Client: What chemical problem does this site on the bacterial Nif3-like dinuclear metal center hexameric protein pose?

Consultant: It is mostly helical, with greasy side chains set among charged ones. A binder has to cover the former without burying the latter unpartnered.

Client: The target sequence is: MSNVQQLLEQYVKAVRFPDVSGFEILELLDIRSSLALRESELDEAQQAQLEEADSLFLHHIPLLYERISTLGPLSELRRRAAVPCSHWWWYLEKLVLREPIKG

The starting nanobody is: QVQLQESGGGVVGPGGSLRLACAFSGRTRDMPVMAWFRQTPGEERDFVAAINWSGDSTSYGDFVEGRFTITRDNAKNTVNLQMNFLKPEDTADYYCAALVLGRGSRISTYWGQGTQVTVSS

Here is the predicted structure of the unmutated complex.
Amino acid sequence: MSNVQQLLEQYVKAVRFPDVSGFEILELLDIRSSLALRESELDEAQQAQLEEADSLFLHHIPLLYERISTLGPLSELRRRAAVPCSHWWWYLEKLVLREPIKG
Amino acid sequence: QVQLQESGGGVVGPGGSLRLACAFSGRTRDMPVMAWFRQTPGEERDFVAAINWSGDSTSYGDFVEGRFTITRDNAKNTVNLQMNFLKPEDTADYYCAALVLGRGSRISTYWGQGTQVTVSS
């Protein structure tokens, strides 16, 4: 089993049980970013699992945003981590407010 | 690259107090987000408290109910957990954790070895 399967399983578990600390949500965002860097390694079934998990993520955005905000402004966390704008899961405040993500 | 060392655990009676400390060492470009977790055998770990890099934001697990306070001293690379009004239910191994933010969406999580807190009834 590859490391990408382990990341996928971690992501799926995290989005199924999202009522966790902001610390753990920051870890979740990083796991999803790691999956994005390795997306070409996913087979068809794994890609379908990722898409389903992303749907659950999107359903939980208000909770995720509330919890990660306990760490301070998410925009500052993104700046410190230098995340690409293509990693839409790091832009919870814009998704809650329906703002465009800068490209 | 980051090492965490907990201290301050021990045995106390109900209603007692303990102060846990976590010292971190190693080079980081930015100060880490720091947290305490606890775990009892056979159970999943529980979130206790977190503090951001500057110390201006903190959060606590629901079971804390105002009894614990997390603080940090960035000049000394330490994080403390003041635990008051301890209950037998607080008996656990307490772990310090650090999230070090990196470039390109890389985050590294580091864990200490734990320090045991026992609240005997």

Where do they meet?

Consultant: Numbering sequentially along each chain, the binder's A35, F37, A97 and L99 gather around target F23. Binder W53 lies against target E76, L77 and R80, while the CDR3 loop hydrogen-bonds to target E27, D30 and A81. All structures and binding outcomes here are computed, with no experiment behind them.

Client: Do L101A and G102S, together in CDR3, make the association less stable?

Consultant: Yes, it is predicted to be less stable. Binder L101 rests on target R80, with G102 grazing the same region. The mutant docks differently, A101 meeting target D54 and S102 skimming target E51. Neither mutation can be blamed alone, and the starting design remains the parent.

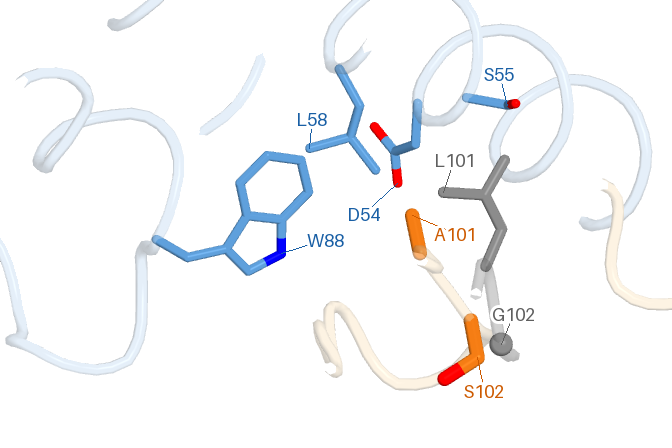
L101A and G102S near target D54, S55, L58 and W88, with the old binder laid onto the new pose, old side chains gray, new ones orange and target residues blue. Dashes in these pictures mark polar contacts in a single prediction; a bond that most other predictions lack is treated as absent in the text.

Client: Up, down, or flat: binding after L99Y in CDR3?

Consultant: Down, by prediction. Tyrosine covers target F23, L26 and E27 just as leucine does, but its extra bulk may displace the surrounding loops. Despite some new contacts, the salt bridge from binder D30 to target R80 disappears, as do W53's contact with target L77 and S105's backbone bond to target A81.

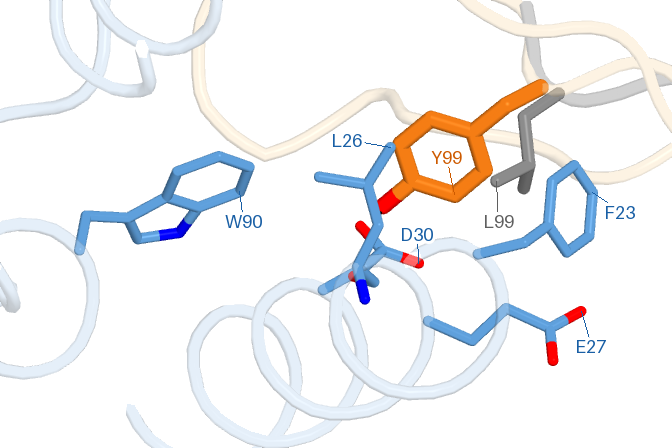
L99Y beside target F23, L26, E27, D30 and W90.

Client: Is A35F in CDR1 tolerated without loss of affinity?

Consultant: No, predicted affinity falls sharply. The alanine sits directly against target F23, and with phenylalanine no reliable docking emerges. There is probably no room for another ring.

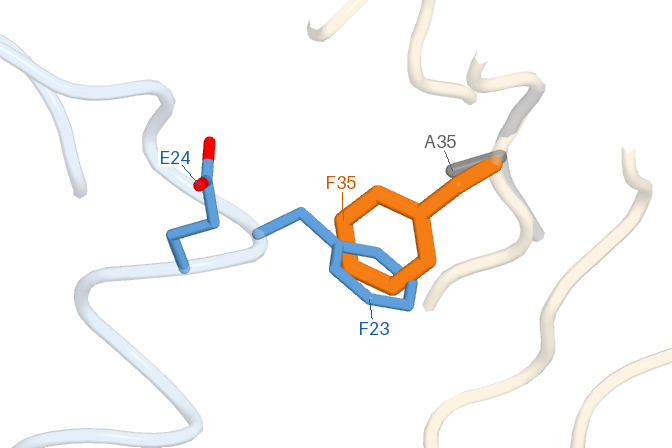
A35F laid onto the parent's pose, near target F23 and E24.

Client: What consequence do L101P and S105G in CDR3 have for binding?

Consultant: Predicted binding becomes much weaker. In the parent, L101 leans on target R80 and S105 bonds backbone to backbone with target A81. The mutant has no trustworthy pose to compare. Both mutations alter backbone flexibility, but this design cannot separate their effects.

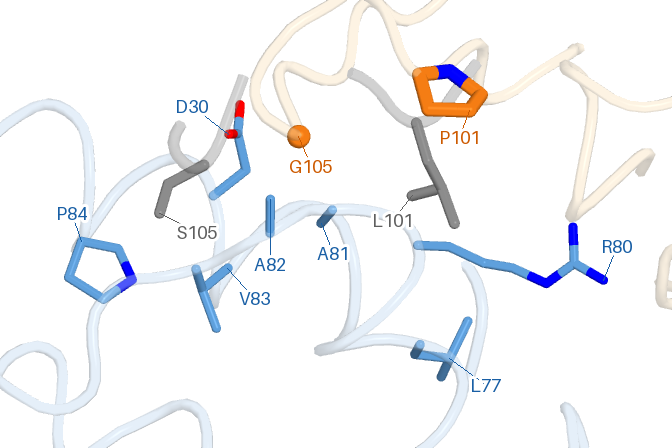
L101P and S105G laid onto the parent's pose, near target D30, L77, R80 and A81.

Client: Does V33M in CDR1 make the association less stable?

Consultant: Yes, far less stable in the prediction. Valine only brushes target F23 and L71, yet methionine leaves the binder without a dependable pose. Light contact need not mean spare room, and the longer side chain may crowd this spot.

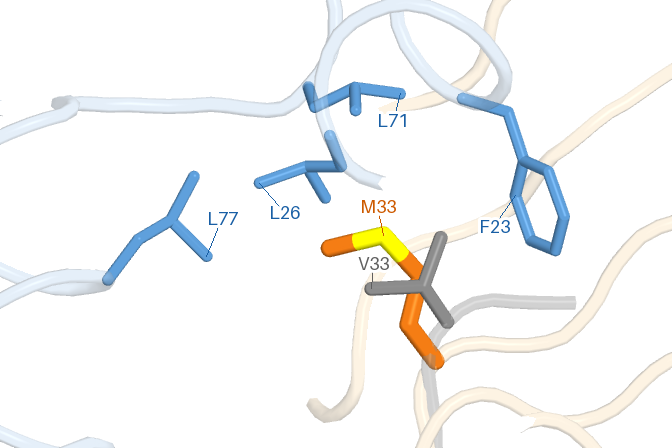
V33M with target F23, L26, L71 and L77.

Client: Up, down, or flat after S105G alone?

Consultant: Predicted binding goes up, and this becomes the parent. The backbone bond to target A81 persists, so the contacts don't explain the gain. Glycine may let the loop turn more comfortably against the target. The result also points to L101P, alone or in combination, as the trouble in the earlier pair.

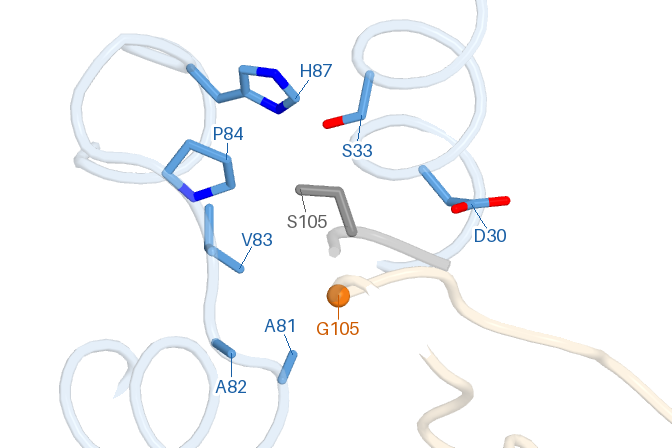
S105G near target D30, S33 and the stretch from A81 to P84.

Client: Are G104P and I107L in CDR3 tolerated without loss of affinity?

Consultant: Yes, predicted affinity even improves, and both carry forward. G104 hardly reaches target A81, whereas proline lies along target A82, V83 and P84. L107 keeps isoleucine's contact with target L26 and its packing and backbone bond at target D30, but loses target W90. Binder G105 trades its bond to target A81 for bonds to target D30 and S34. Proline may steady the loop, though the credit belongs to the pair.

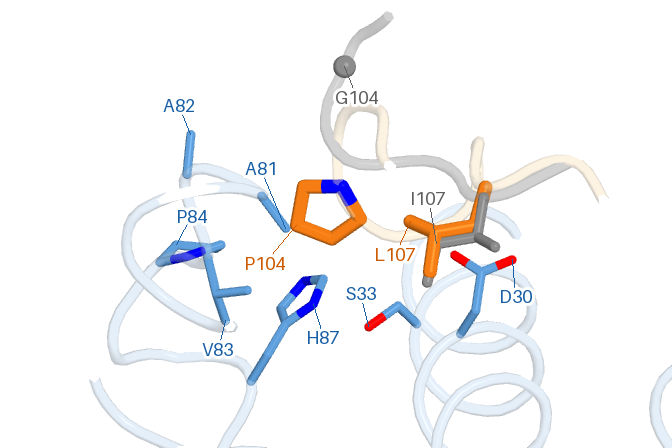
G104P and I107L near target D30, A82, V83 and P84, with the old binder laid onto the new pose.

Client: What does G105V do to binding?

Consultant: It becomes much weaker, as modelled. Valine gains contact with target S33, V83 and W90 and a backbone bond to target A81. However, glycine's bonds to target D30 and S34 vanish, and binder P104 leaves the target loop. A branched side chain seems to force CDR3 into a poorer arrangement.

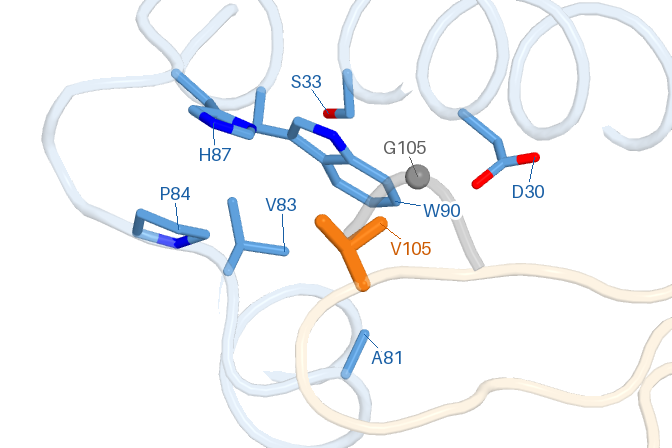
G105V near target S33, A81, V83 and W90, with the old binder laid onto the new pose.

Client: Does P32L in CDR1 make the association less stable?

Consultant: No, it is predicted to become more stable, giving a new parent. Proline makes no lasting target contact, but leucine reaches target L77 and R80, plausibly because it suits both another leucine and arginine's hydrocarbon stem. Binder V33 now meets target L71, and L101 and G105 engage target A81, although P104 loses its hold on the target loop.

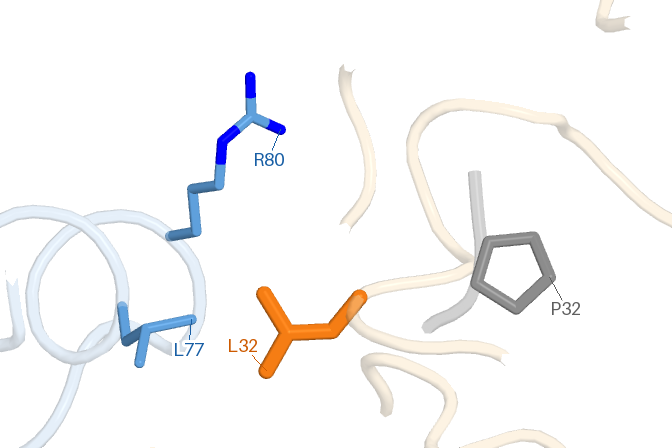
P32L with target L77 and R80.

Client: Up, down, or flat with R29S in CDR1 and L101P in CDR3?

Consultant: Flat, by prediction, so the parent stays. Arginine and serine at binder position 29 both just graze target R80. P101 keeps target A81 but releases R80, while binder M31 gains a backbone bond to that arginine and L107 gains contact with target L26. These shifts may offset one another.

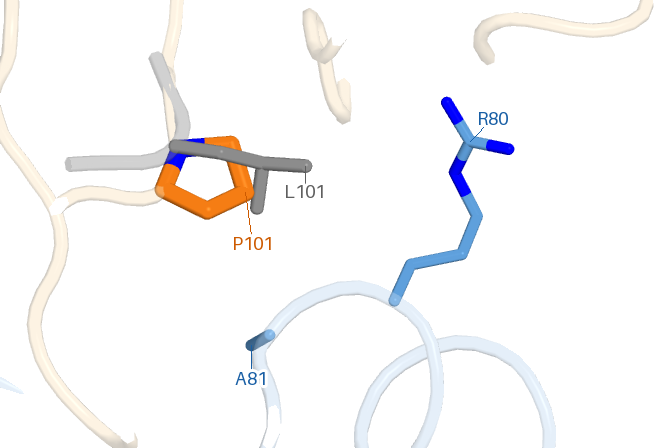
L101P with target R80 and A81.

Client: Is G105K tolerated without loss of affinity?

Consultant: No, predicted affinity is lost. Lysine rests on target A82 but gives up glycine's backbone bonds to target A81 and A82. Binder L107 also loses its bond to target D30, and W53 slips off target L77. Again, a sizable side chain appears to disturb the loop's seating.

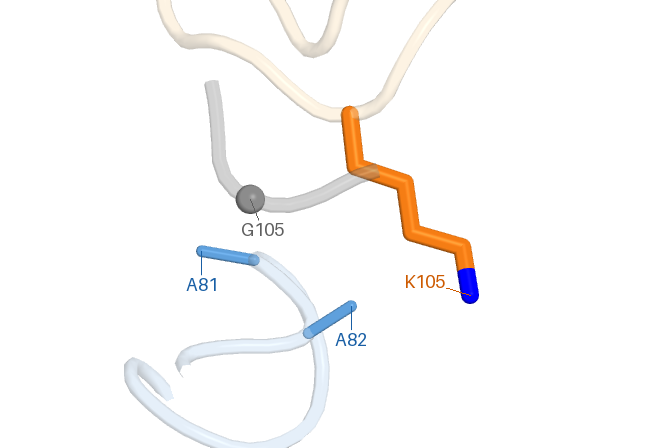
G105K near target A81 and A82, with the old binder laid onto the new pose.

Client: What consequence does T58S in CDR2 have?

Consultant: Essentially none for predicted binding, and the parent is unchanged. Threonine and serine both lie at the fringe of target T70, so the missing methyl group probably contributes little.

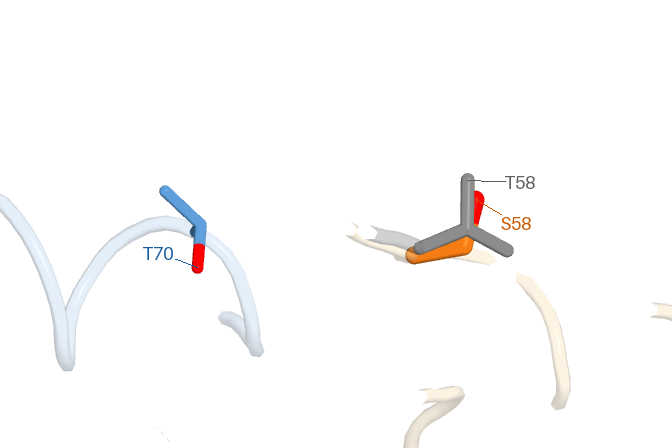
T58S beside target T70.

Client: Does L101P by itself make the association less stable?

Consultant: No, predicted stability is about the same, so it is not adopted. Proline drops target R80 and keeps A81, while binder P104 picks up target A82 and L107 picks up target L26. Given its earlier failure alongside S105G, its effect seems to depend on the parent. Perhaps L32 now covers enough of target R80.

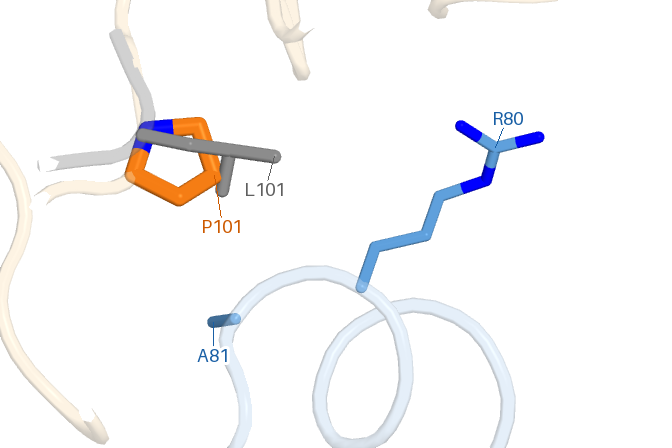
L101P beside target R80 and A81.

Client: Up, down, or flat after G105L?

Consultant: Far down, in the prediction. Leucine reaches target V83 and P84, but the backbone bonds to target A81 and A82 go, and binder R106 stops packing against target S34. As with valine and lysine, new side-chain contact apparently cannot replace close backbone approach.

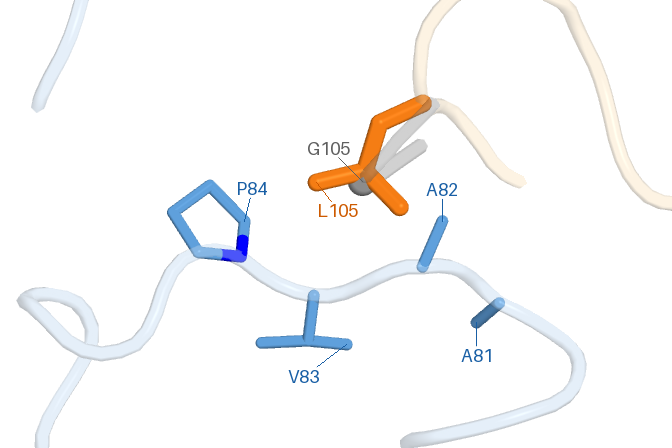
G105L with target A81, A82, V83 and P84.

Client: Are V33L in CDR1 and S57M in CDR2 tolerated?

Consultant: No, predicted affinity drops steeply. L33 adds target L26 to valine's F23 and L71, and M57 extends from target L71 to T70 and G72. Meanwhile, binder W53 loses target E76 and L77, so the added bulk may lever CDR2 out of place. V33M makes position 33 a suspect, but neither mutation is isolated here.

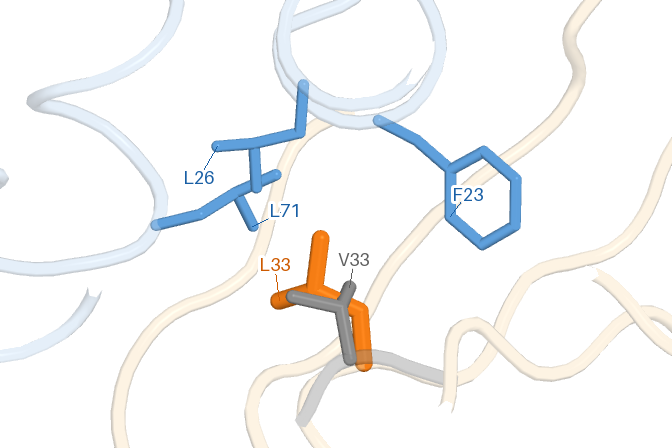
V33L with target F23, L26 and L71.

Client: What consequence do T58S and L101P have together?

Consultant: Predicted binding is about unchanged, and the parent stays. S58 remains marginal to target T70. P101 again keeps target A81 and loses R80, with P104 gaining target A82 and L107 gaining target L26. The pair behaves as each mutation does separately.

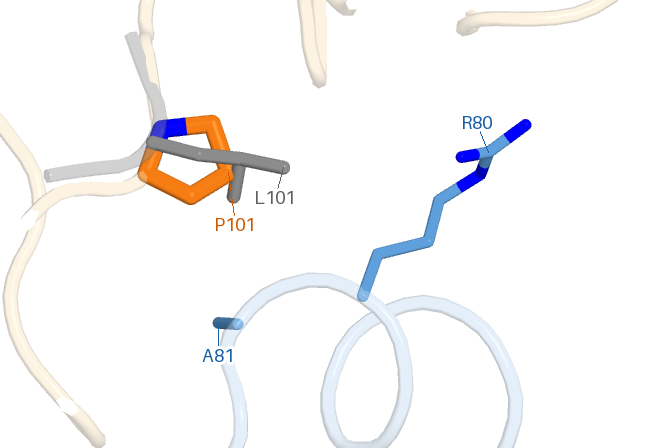
L101P near target R80 and A81.

Client: Does A98I in CDR3 make the association less stable?

Consultant: Yes, the modelled association is less stable. Both residues only skim target F23, so the contacts offer no explanation. Isoleucine might disturb the binder's own packing between A97 and L99.

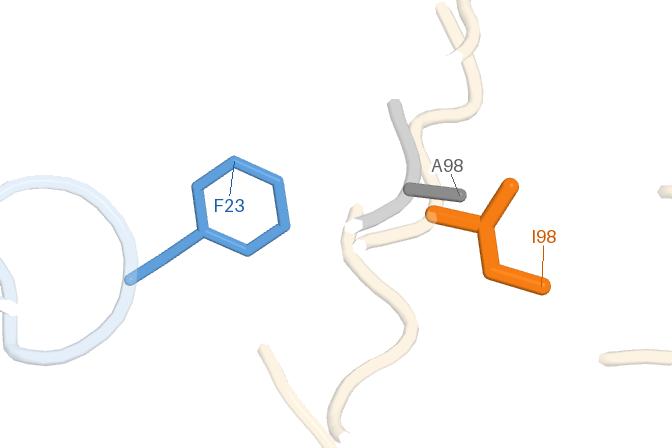
A98I near target F23.

Client: Which design comes out best overall?

Consultant: The one carrying P32L, G104P, S105G and I107L. Its predicted interface is confident, and its predicted binding is far better than at the start.

Its sequence is: QVQLQESGGGVVGPGGSLRLACAFSGRTRDMLVMAWFRQTPGEERDFVAAINWSGDSTSYGDFVEGRFTITRDNAKNTVNLQMNFLKPEDTADYYCAALVLGRPGRLSTYWGQGTQVTVSS

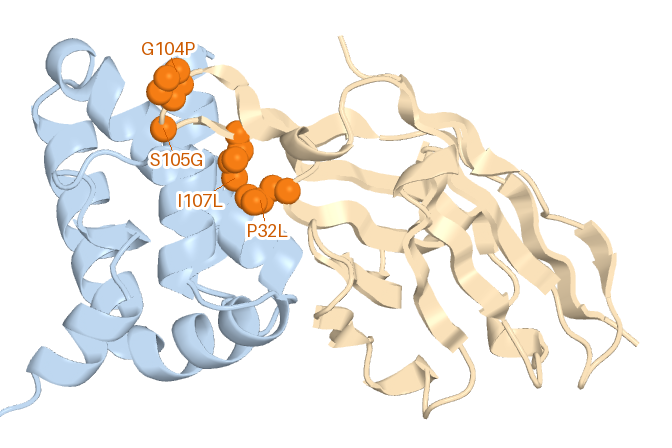
The final complex, with the target pale blue, the binder pale orange and side chains that differ from the start as orange spheres.

Client: So what does this target want from a binder?

Consultant: The predictions favor a close hydrophobic fit around target F23, supplied by binder V33, A35, F37, A97 and L99. Keep valine at 33, alanine at 35 and 98, and leucine at 99, since every design that enlarges them fares worse. Added hydrophobic reach pays at binder position 32, where leucine joins W53 over target L77 and R80.

In CDR3 they favor glycine at 105, whose backbone bonds to target A81 and A82, along with the P104 and L107 pair. Charged target residues have polar partners in the final model: binder R106 and the L107 backbone for D30, binder T109 for E27, and framework E44 for K13. Binder position 58 accepts serine, and 101 accepts proline in the final background, neither with a clear gain.

Above all, avoid bulky side chains at binder position 105 and crowding around target F23. New contacts are often a poor trade when backbone bonds or W53's packing are lost with them.